Researcher: The target is 7,8-dihydro-6-hydroxymethylpterin dimethyltransferase, possibly just one domain of it, and the binder is a nanobody.

Target sequence: MRIGGLQKVSLIDYPGKISAIVFTQGCNYRCPFCHNKELVYPEFYEEPIPEEDVLSFLEKRKGKLDAVVITGGEPTIQKDLPQFIKKIKSMGYLIKLDTNGSNPETLAELLKKSQIDYVAMDVKAPPSKYDTLTGVETDTKKTQKSIKTIIASGIPHEFRTTVMRPLLKPADVLSIAKEIKGARLYALQKYASPKDKAGSHSSYTSFTDEELARLKDEVKNRYDVDCLIR

Starting nanobody: EVQLVESGGGLVQPGGSLRLSCAASGFTSPFPVMAWYRQAPGKGRELVAGIFSSGREYYADSVKGRFTISRDNAKNTLYLQMNSLRPEDTAVYYCAAYSGGHRGSSYTSHWGQGTLVTVSS

The predicted pose of the binder on its target:
């Protein structure tokens, strides 16, 4: 495991649980709005945290933390992710996996073996816009398979979309909501511009609160998916 | 609209005590999670203590045994009793409340403006 960061405590990243967060180093996407460049671009990588140091920390925190959230770049590109999760599960932790859904076979294996207890999957765009939102050439059949696998698993889960102009329109959000019909939760994430530097994503703007509220209601009304604004 | 208003900060000598309060308005149900964070000059914001509506508490190791978090769910008010204060406790203290959580979902966060605590002789 290439580990780029460790947050020793969070009250909110695993809902209702006290958790640690493991940030994996490396991602297969290049999203123009990514705020974790030090986990995505090799020229910005920080020195990895040794896996044994993370496991030692978690051993010491048994009984004091409930869960481990595995996020970062993209955890599913790490070949040893299943073995890493198994070690943490053997300590008695709940596991939440954050993923972009690009590796449906890894997700299916983890879910089948009951190795993860909560999944949060990003759905960046409708298929026709996926390359624009991810900054790479994508195979959206893989992300669609991941969506179906997560929903069919029956475990607690959410899908998340960061919404911003001009990249996404309200119709795009509703198109995504249709693709995730059957999901337990759809989170609409407000775009937050990095305040310090101009860049291509500095020209992006948020949807209004009124627009987001209408979208939330429409998602619920059309597709019966619980929706929240974050 | 949820509003959080902190009070109780000030200047105190090392070894002294302060009690912080955070009054929440614009919300009729108890928040699932409320917490105190702090930010020292030139540093990032760090979690100090948290409390779930169930009454379960969390404390950072640096404050455990010295600070006590509590909440009054009927008033949606959060408290932090800070005892045996040290110069390294000097920071702006922020109240946070989290709403919208359910069956494994993320929370919407609400923040106060902060209250300054200075521990100095």
């Amino acid at each position: 495991m290439r580990i780029g960061g460790l947050q020793k405590v969070s009250l909110i990243d695993y809902p209702g649980k006290i958790s640690a967060i493991v940030f994996t180093q490396g991602c297969n996407y290049r999203c123009p709005f990514c705020h974790n460049k030090e986990l995505v671009y090799p020229e910005f990588y920080e020195e990895p945290i040794p896996e044994e140091d993370v496991l030692s920390f978690l051993e010491k925190r048994k009984g004091k933390l409930d869960a481990v959230v595995i996020t970062g770049g993209e955890p599913t590109i790490q070949k040893d992710l299943p073995q890493f999760i198994k070690k943490i599960k053997s300590m008695g932790y709940l596991i939440k996996l954050d993923t972009n859904g690009s590796n449906p076979e890894t997700l299916a294996e983890l879910l089948k073996k009951s190795q993860i207890d909560y999944v949060a999957m990003d759905v960046k765009a409708p298929p026709s816009k996926y390359d624009t939102l991810t900054g790479v050439e994508t195979d959206t059949k893989k992300t669609q398979k991941s969506i179906k696998t997560i929903i069919a698993s029956g475990i607690p889960h959410e899908f998340r979309t960061t919404v911003m102009r001009p990249l996404l329109k309200p119709a795009d959000v509703l198109s995504i909501a249709k693709e995730i019909k059957g999901a337990r939760l759809y989170a609409l994430q407000k775009y937050a511009s990095p305040k310090d530097k101009a860049g291509s994503h500095s020209s992006y703007t948020s949807f209004t609160d009124e627009e987001l509220a209408r979208l939330k209601d429409e998602v619920k009304n059309r597709y019966d998916v619980d929706c929240l604004i974050r | 609209e949820v509003q959080l208003v902190e009070s109780g900060g000030g200047l105190v000598q090392p070894g002294g005590s302060l009690r912080l309060s955070c009054a929440a308005s614009g919300f009729t149900s108890p928040f699932p999670v409320m917490a105190w964070y702090r930010q020292a000059p030139g540093k990032g914001r760090e979690l100090v203590a948290g409390i779930f509506s169930s009454g379960r508490e969390y404390y950072a190791d640096s404050v455990k045994g010295r600070f006590t978090i509590s909440r009054d769910n009927a008033k949606n008010t959060l408290y932090l009793q800070m005892n045996s204060l040290r110069p390294e406790d000097t920071a702006v203290y922020y109240c946070a409340a989290y709403s919208g959580g359910h069956r494994g979902s993320s929370y919407t966060s609400h923040w106060g403006q902060g209250t300054l605590v200075t521990v100095s002789s």

Where does the nanobody sit?

Modeller: Mainly on target loops that present the hydrophobic residues Val9, Leu11, Ile12 and Ile18. Numbering runs sequentially along each chain, without an antibody scheme. All the structures and binding outcomes here are computed predictions, not measurements.

In the binder's CDR2, Phe52 and Tyr58 cover target Leu11 and Ile18, while Val33 in CDR1 and framework Leu47 also meet Leu11. Binder Arg56 and Asp61 form salt bridges with target Asp66 and Arg61, respectively. In CDR3, Tyr98 and Tyr107 lie against target Ile12, and Ser106 hydrogen-bonds to target Arg230.

Researcher: Does the Y58R variant lose or gain affinity relative to the starting design?

Modeller: It loses a great deal of predicted affinity. Binder Tyr58 rests against target Val9, Leu11 and Ile18, and with arginine there the nanobody cannot be placed reliably. Trading an aromatic ring for a charged group probably suits this greasy patch poorly. The starting design remains our baseline, the best design so far.

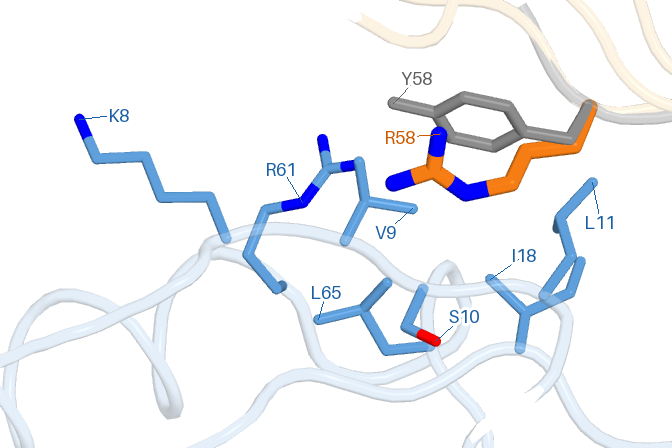
Y58R, with the old side chain in gray, the new one in orange and target residues, including Val9, Leu11 and Ile18, in blue. Throughout, dashed lines are the polar contacts of just the one model drawn; a bond that most other predictions lack is treated as absent in the text.

Researcher: Consider H102V, in CDR3. Does it raise, lower or preserve binding?

Modeller: It raises predicted binding. Binder His102 has no consistent contact, whereas valine brushes target Ile12, Asp13, Glu158 and Arg230, and the nanobody shifts position. Such light contacts hardly explain the gain, though a smaller, nonpolar side chain may let the loop settle better. H102V joins the baseline.

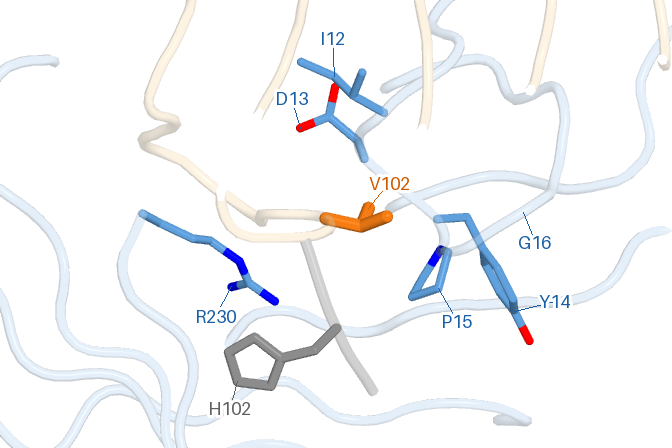
H102V beside target Ile12, Asp13, Pro15 and Arg230.

Researcher: Weaker or stronger: the binder with G50Y, in CDR2?

Modeller: Far weaker, by prediction. Binder Gly50 just grazes target Leu11, and the tyrosine variant has no dependable bound arrangement. Glycine has no side chain, so a large ring here plausibly crowds the neighbouring binder residues or Leu11 itself. Gly50 stays.

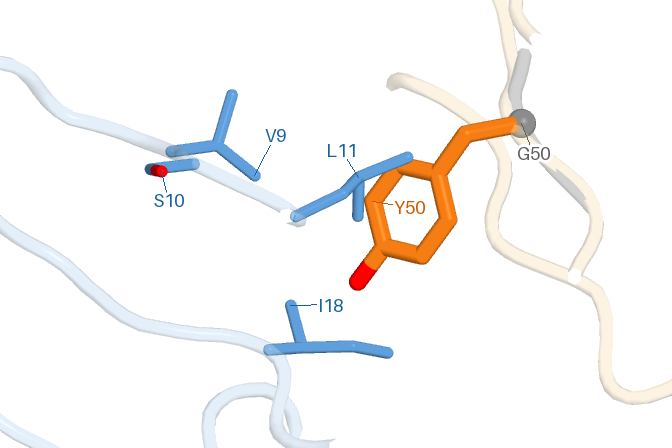
G50Y with target Val9, Ser10, Leu11 and Ile18.

Researcher: Is F52N, in the same loop, an improvement or a regression over the baseline?

Modeller: A large regression in computed binding. The ring of binder Phe52 lies across target Leu11, Gly16 and Ile18, and with asparagine the docking becomes uncertain. A short polar amide probably cannot replace that broad hydrophobic cover. The baseline keeps Phe52.

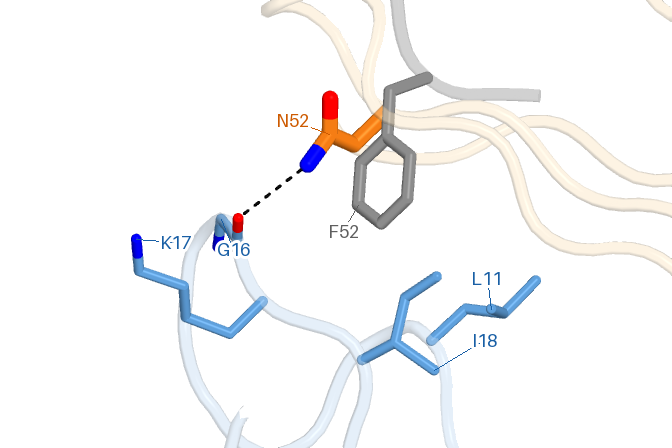
F52N with target Leu11, Gly16, Lys17 and Ile18.

Researcher: Verdict on G50I?

Modeller: Strongly detrimental in the prediction. Where binder Gly50 allows a light touch on target Leu11, isoleucine leaves no trustworthy placement for the nanobody. Isoleucine would ordinarily suit a leucine partner, so the trouble seems to be space, or a backbone shape that glycine permits. The substitution is dropped.

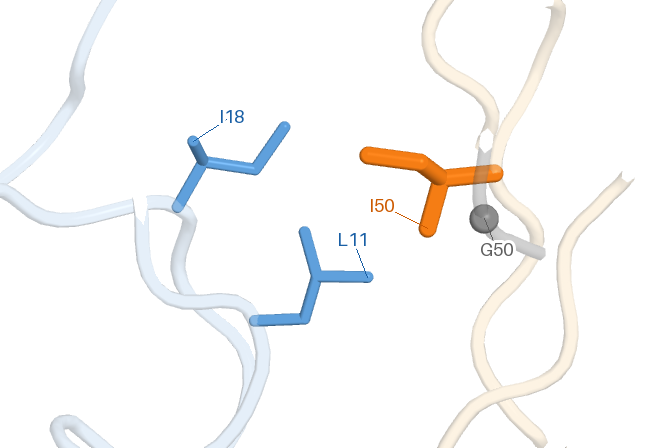
G50I near target Leu11 and Ile18.

Researcher: Does the Y107H variant still hold onto the target as well as the baseline?

Modeller: Yes, it is expected to hold about as well. In the baseline, Tyr107 of CDR3 leans on target Ile12 and Arg230. Histidine keeps only the Ile12 contact, which suggests that the tyrosine's contact with Arg230 adds little. With no gain, Tyr107 stays.

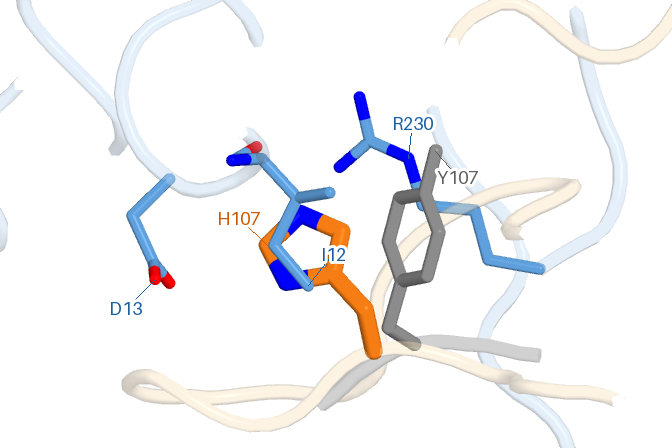
Y107H with target Ile12, Asp13 and Arg230.

Researcher: Does R103Y, also in CDR3, gain or lose affinity?

Modeller: Neither, as modelled. Binder Arg103 forms a salt bridge with target Asp13. Tyrosine gives that up and skims target Lys96, Tyr118, Glu158 and Leu185. Those contacts might compensate, or the bridge might be worth little, as is common when water competes for the charges. The baseline is unchanged.

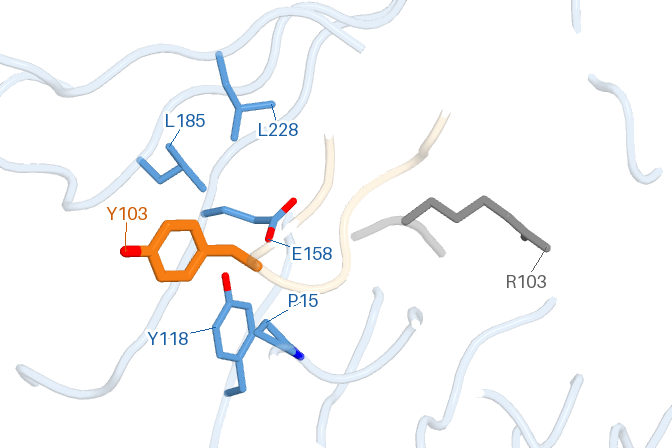
R103Y among target Pro15, Tyr118, Glu158, Leu185 and Leu228.

Researcher: Take G104L, next along the loop. Does it raise, lower or preserve binding?

Modeller: It preserves predicted binding. Binder Gly104 is in marginal contact with target Asp13, while leucine settles against target Phe23. Elsewhere, binder Val33 loses the contact it has with target Ile12 in the baseline. The hydrophobic gain and loss may cancel, and G104L is not carried forward.

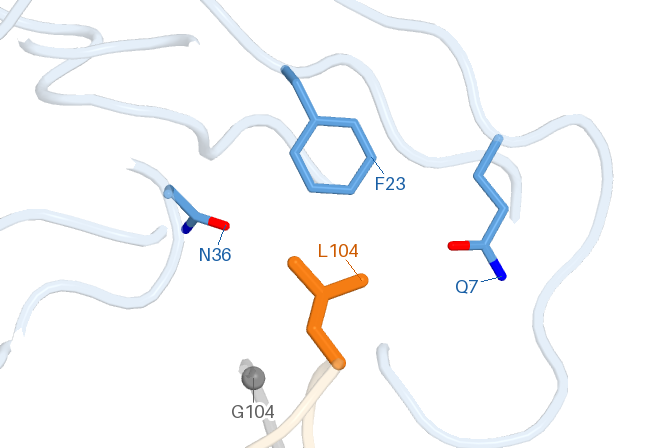
G104L with target Gln7, Phe23 and Asn36.

Researcher: Is the binder weaker or stronger with T108V?

Modeller: Neither, according to the prediction. Thr108 in CDR3 sits against target Arg230 and hydrogen-bonds to its backbone. Valine is similar in shape but lacks the hydroxyl, and it makes no lasting target contact. That hydrogen bond therefore looks dispensable, although the baseline retains Thr108.

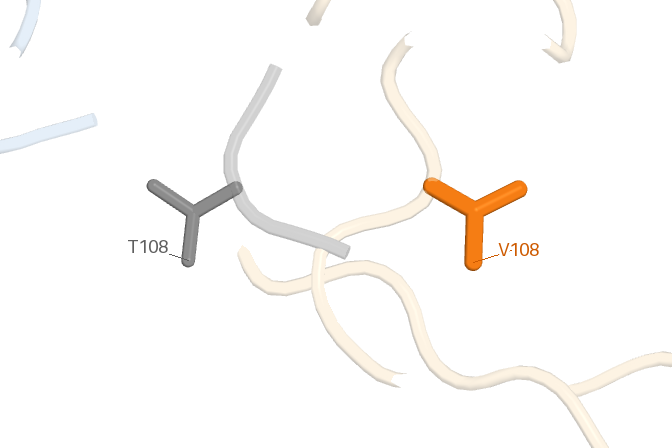
T108V, with no target residue close enough to be drawn.

Researcher: In terms of binding, is G50F an improvement or a regression?

Modeller: A severe predicted regression. Binder Gly50's glancing contact with target Leu11 gives way to a complex with no well-defined arrangement. Tyrosine, isoleucine and phenylalanine all fare alike, so the likeliest reading is that this position has no room for bulk, aromatic or aliphatic. Glycine stays.

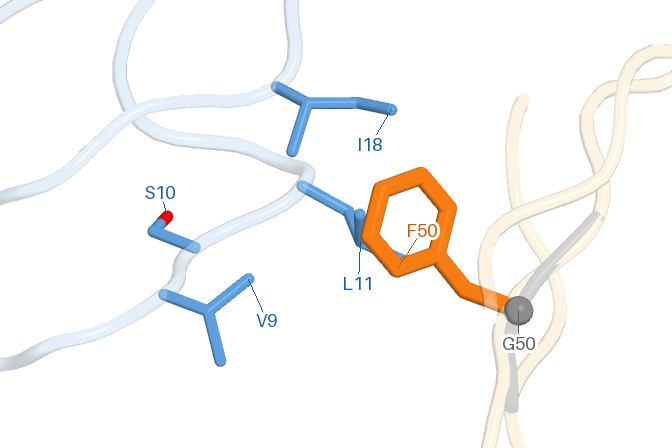
G50F beside target Val9, Ser10, Leu11 and Ile18.

Researcher: What is the verdict on Y107K?

Modeller: Neutral for computed binding. Binder Tyr107's contacts with target Ile12 and Arg230 disappear, and lysine finds no stable partner on the target. Together with the histidine variant, this suggests that the side chain contributes little despite lying at the interface. The baseline stands.

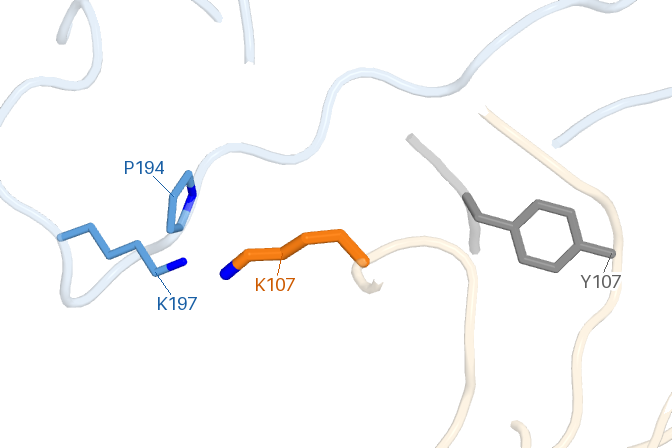
Y107K with target Pro194 and Lys197.

Researcher: With R103F, does the nanobody hold on as well as before?

Modeller: Yes, about as well in the prediction. The salt bridge from binder Arg103 to target Asp13 goes, and phenylalanine only grazes target Pro15. Both aromatic replacements shed the bridge without evident cost, so it seems inessential in this baseline. Arg103 remains.

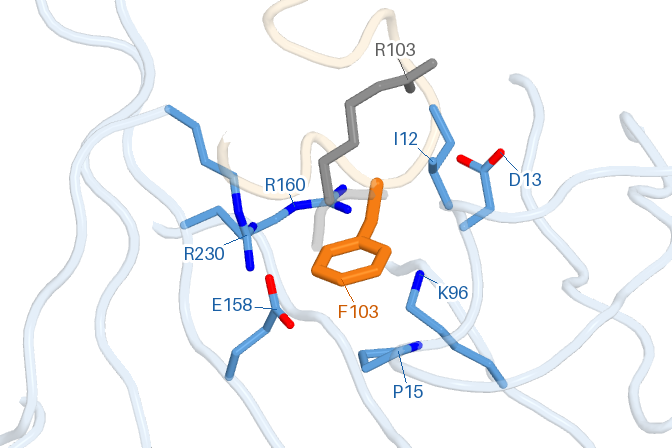
R103F with target residues including Asp13, Pro15, Lys96 and Glu158.

Researcher: Does G101D, in CDR3, lose or gain affinity against the baseline?

Modeller: It gains predicted affinity. Binder Gly101 lightly touches target Arg230, whereas aspartate rests against target Leu228, and the nanobody shifts. Binder Arg103 now makes a backbone hydrogen bond to target Tyr118 and lies against target Asp226, forming a salt bridge. Binder Val33 loses its contact with target Ile12.

Aspartate is no natural partner for leucine, so the benefit may come from repositioning the loop and giving Arg103 new partners. G101D joins H102V in the baseline.

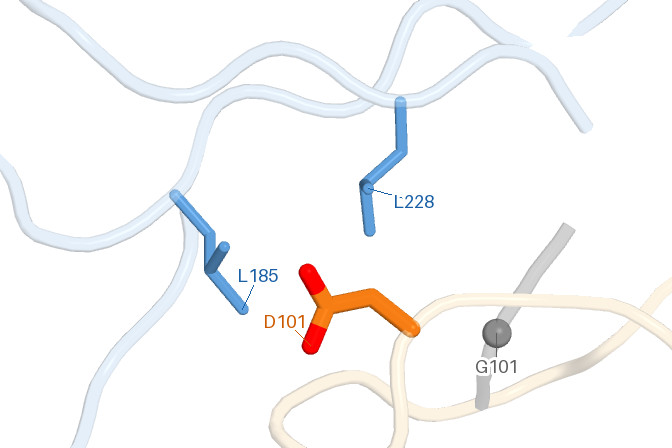
G101D near target Leu185 and Leu228.

Researcher: Consider S106G. Is binding raised, lowered or preserved?

Modeller: Raised, as computed. In the baseline, the backbone of binder Ser106 hydrogen-bonds to the backbone of target Ile12, and glycine keeps that bond. The contacts do not explain the gain, though glycine's freedom may ease the shape CDR3 adopts here. S106G is carried forward.

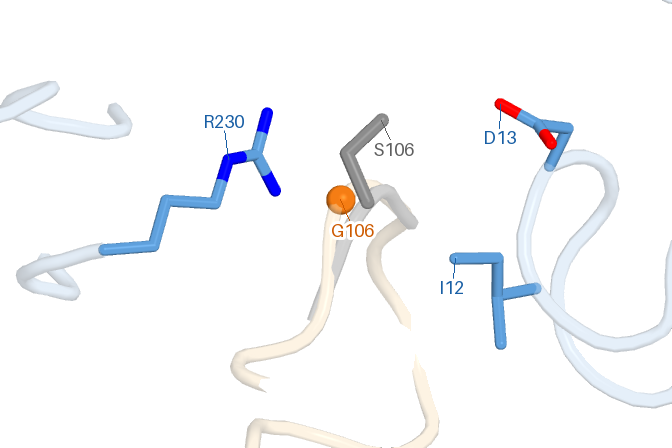
S106G with target Ile12, Asp13 and Arg230.

Researcher: Which design comes out best overall?

Modeller: The one combining G101D, H102V and S106G, all in CDR3. It is predicted to bind far better than the starting nanobody, and its interface is modelled with confidence.

Final sequence: EVQLVESGGGLVQPGGSLRLSCAASGFTSPFPVMAWYRQAPGKGRELVAGIFSSGREYYADSVKGRFTISRDNAKNTLYLQMNSLRPEDTAVYYCAAYSGDVRGSGYTSHWGQGTLVTVSS

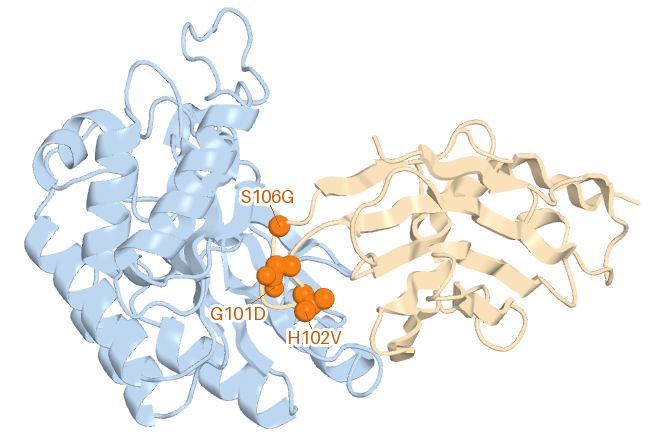
The whole final complex, with the target in pale blue, the binder in pale orange and the substitutions G101D, H102V and S106G marked by orange spheres.

Researcher: What does this target want from a binder?

Modeller: The predictions favor hydrophobic cover over target Val9, Leu11 and Ile18. Binder Phe52 and Tyr58 supply it with aromatic rings, supported by Val33 and Leu47, with glycine at position 50. Salt bridges flank the patch, from binder Arg56 to target Asp66 and from binder Asp61 to target Arg61 and Lys64, though no variant tests them.

In CDR3, they favor aspartate at 101, valine at 102 and glycine at 106, apparently for how the loop sits. In that arrangement, binder Arg103 reaches target Tyr118, Leu185 and Asp226, binder Ser105 hydrogen-bonds to target Glu158 and Arg230, and binder Gly106 pairs with the backbone of target Ile12. Binder positions 103, 104, 107 and 108 tolerate the substitutions tried, but those variants precede G101D, so Arg103 may matter more in its new setting.

What the predictions argue against is bulk at binder position 50, or exchanging the rings at 52 and 58 for polar or charged side chains such as asparagine and arginine.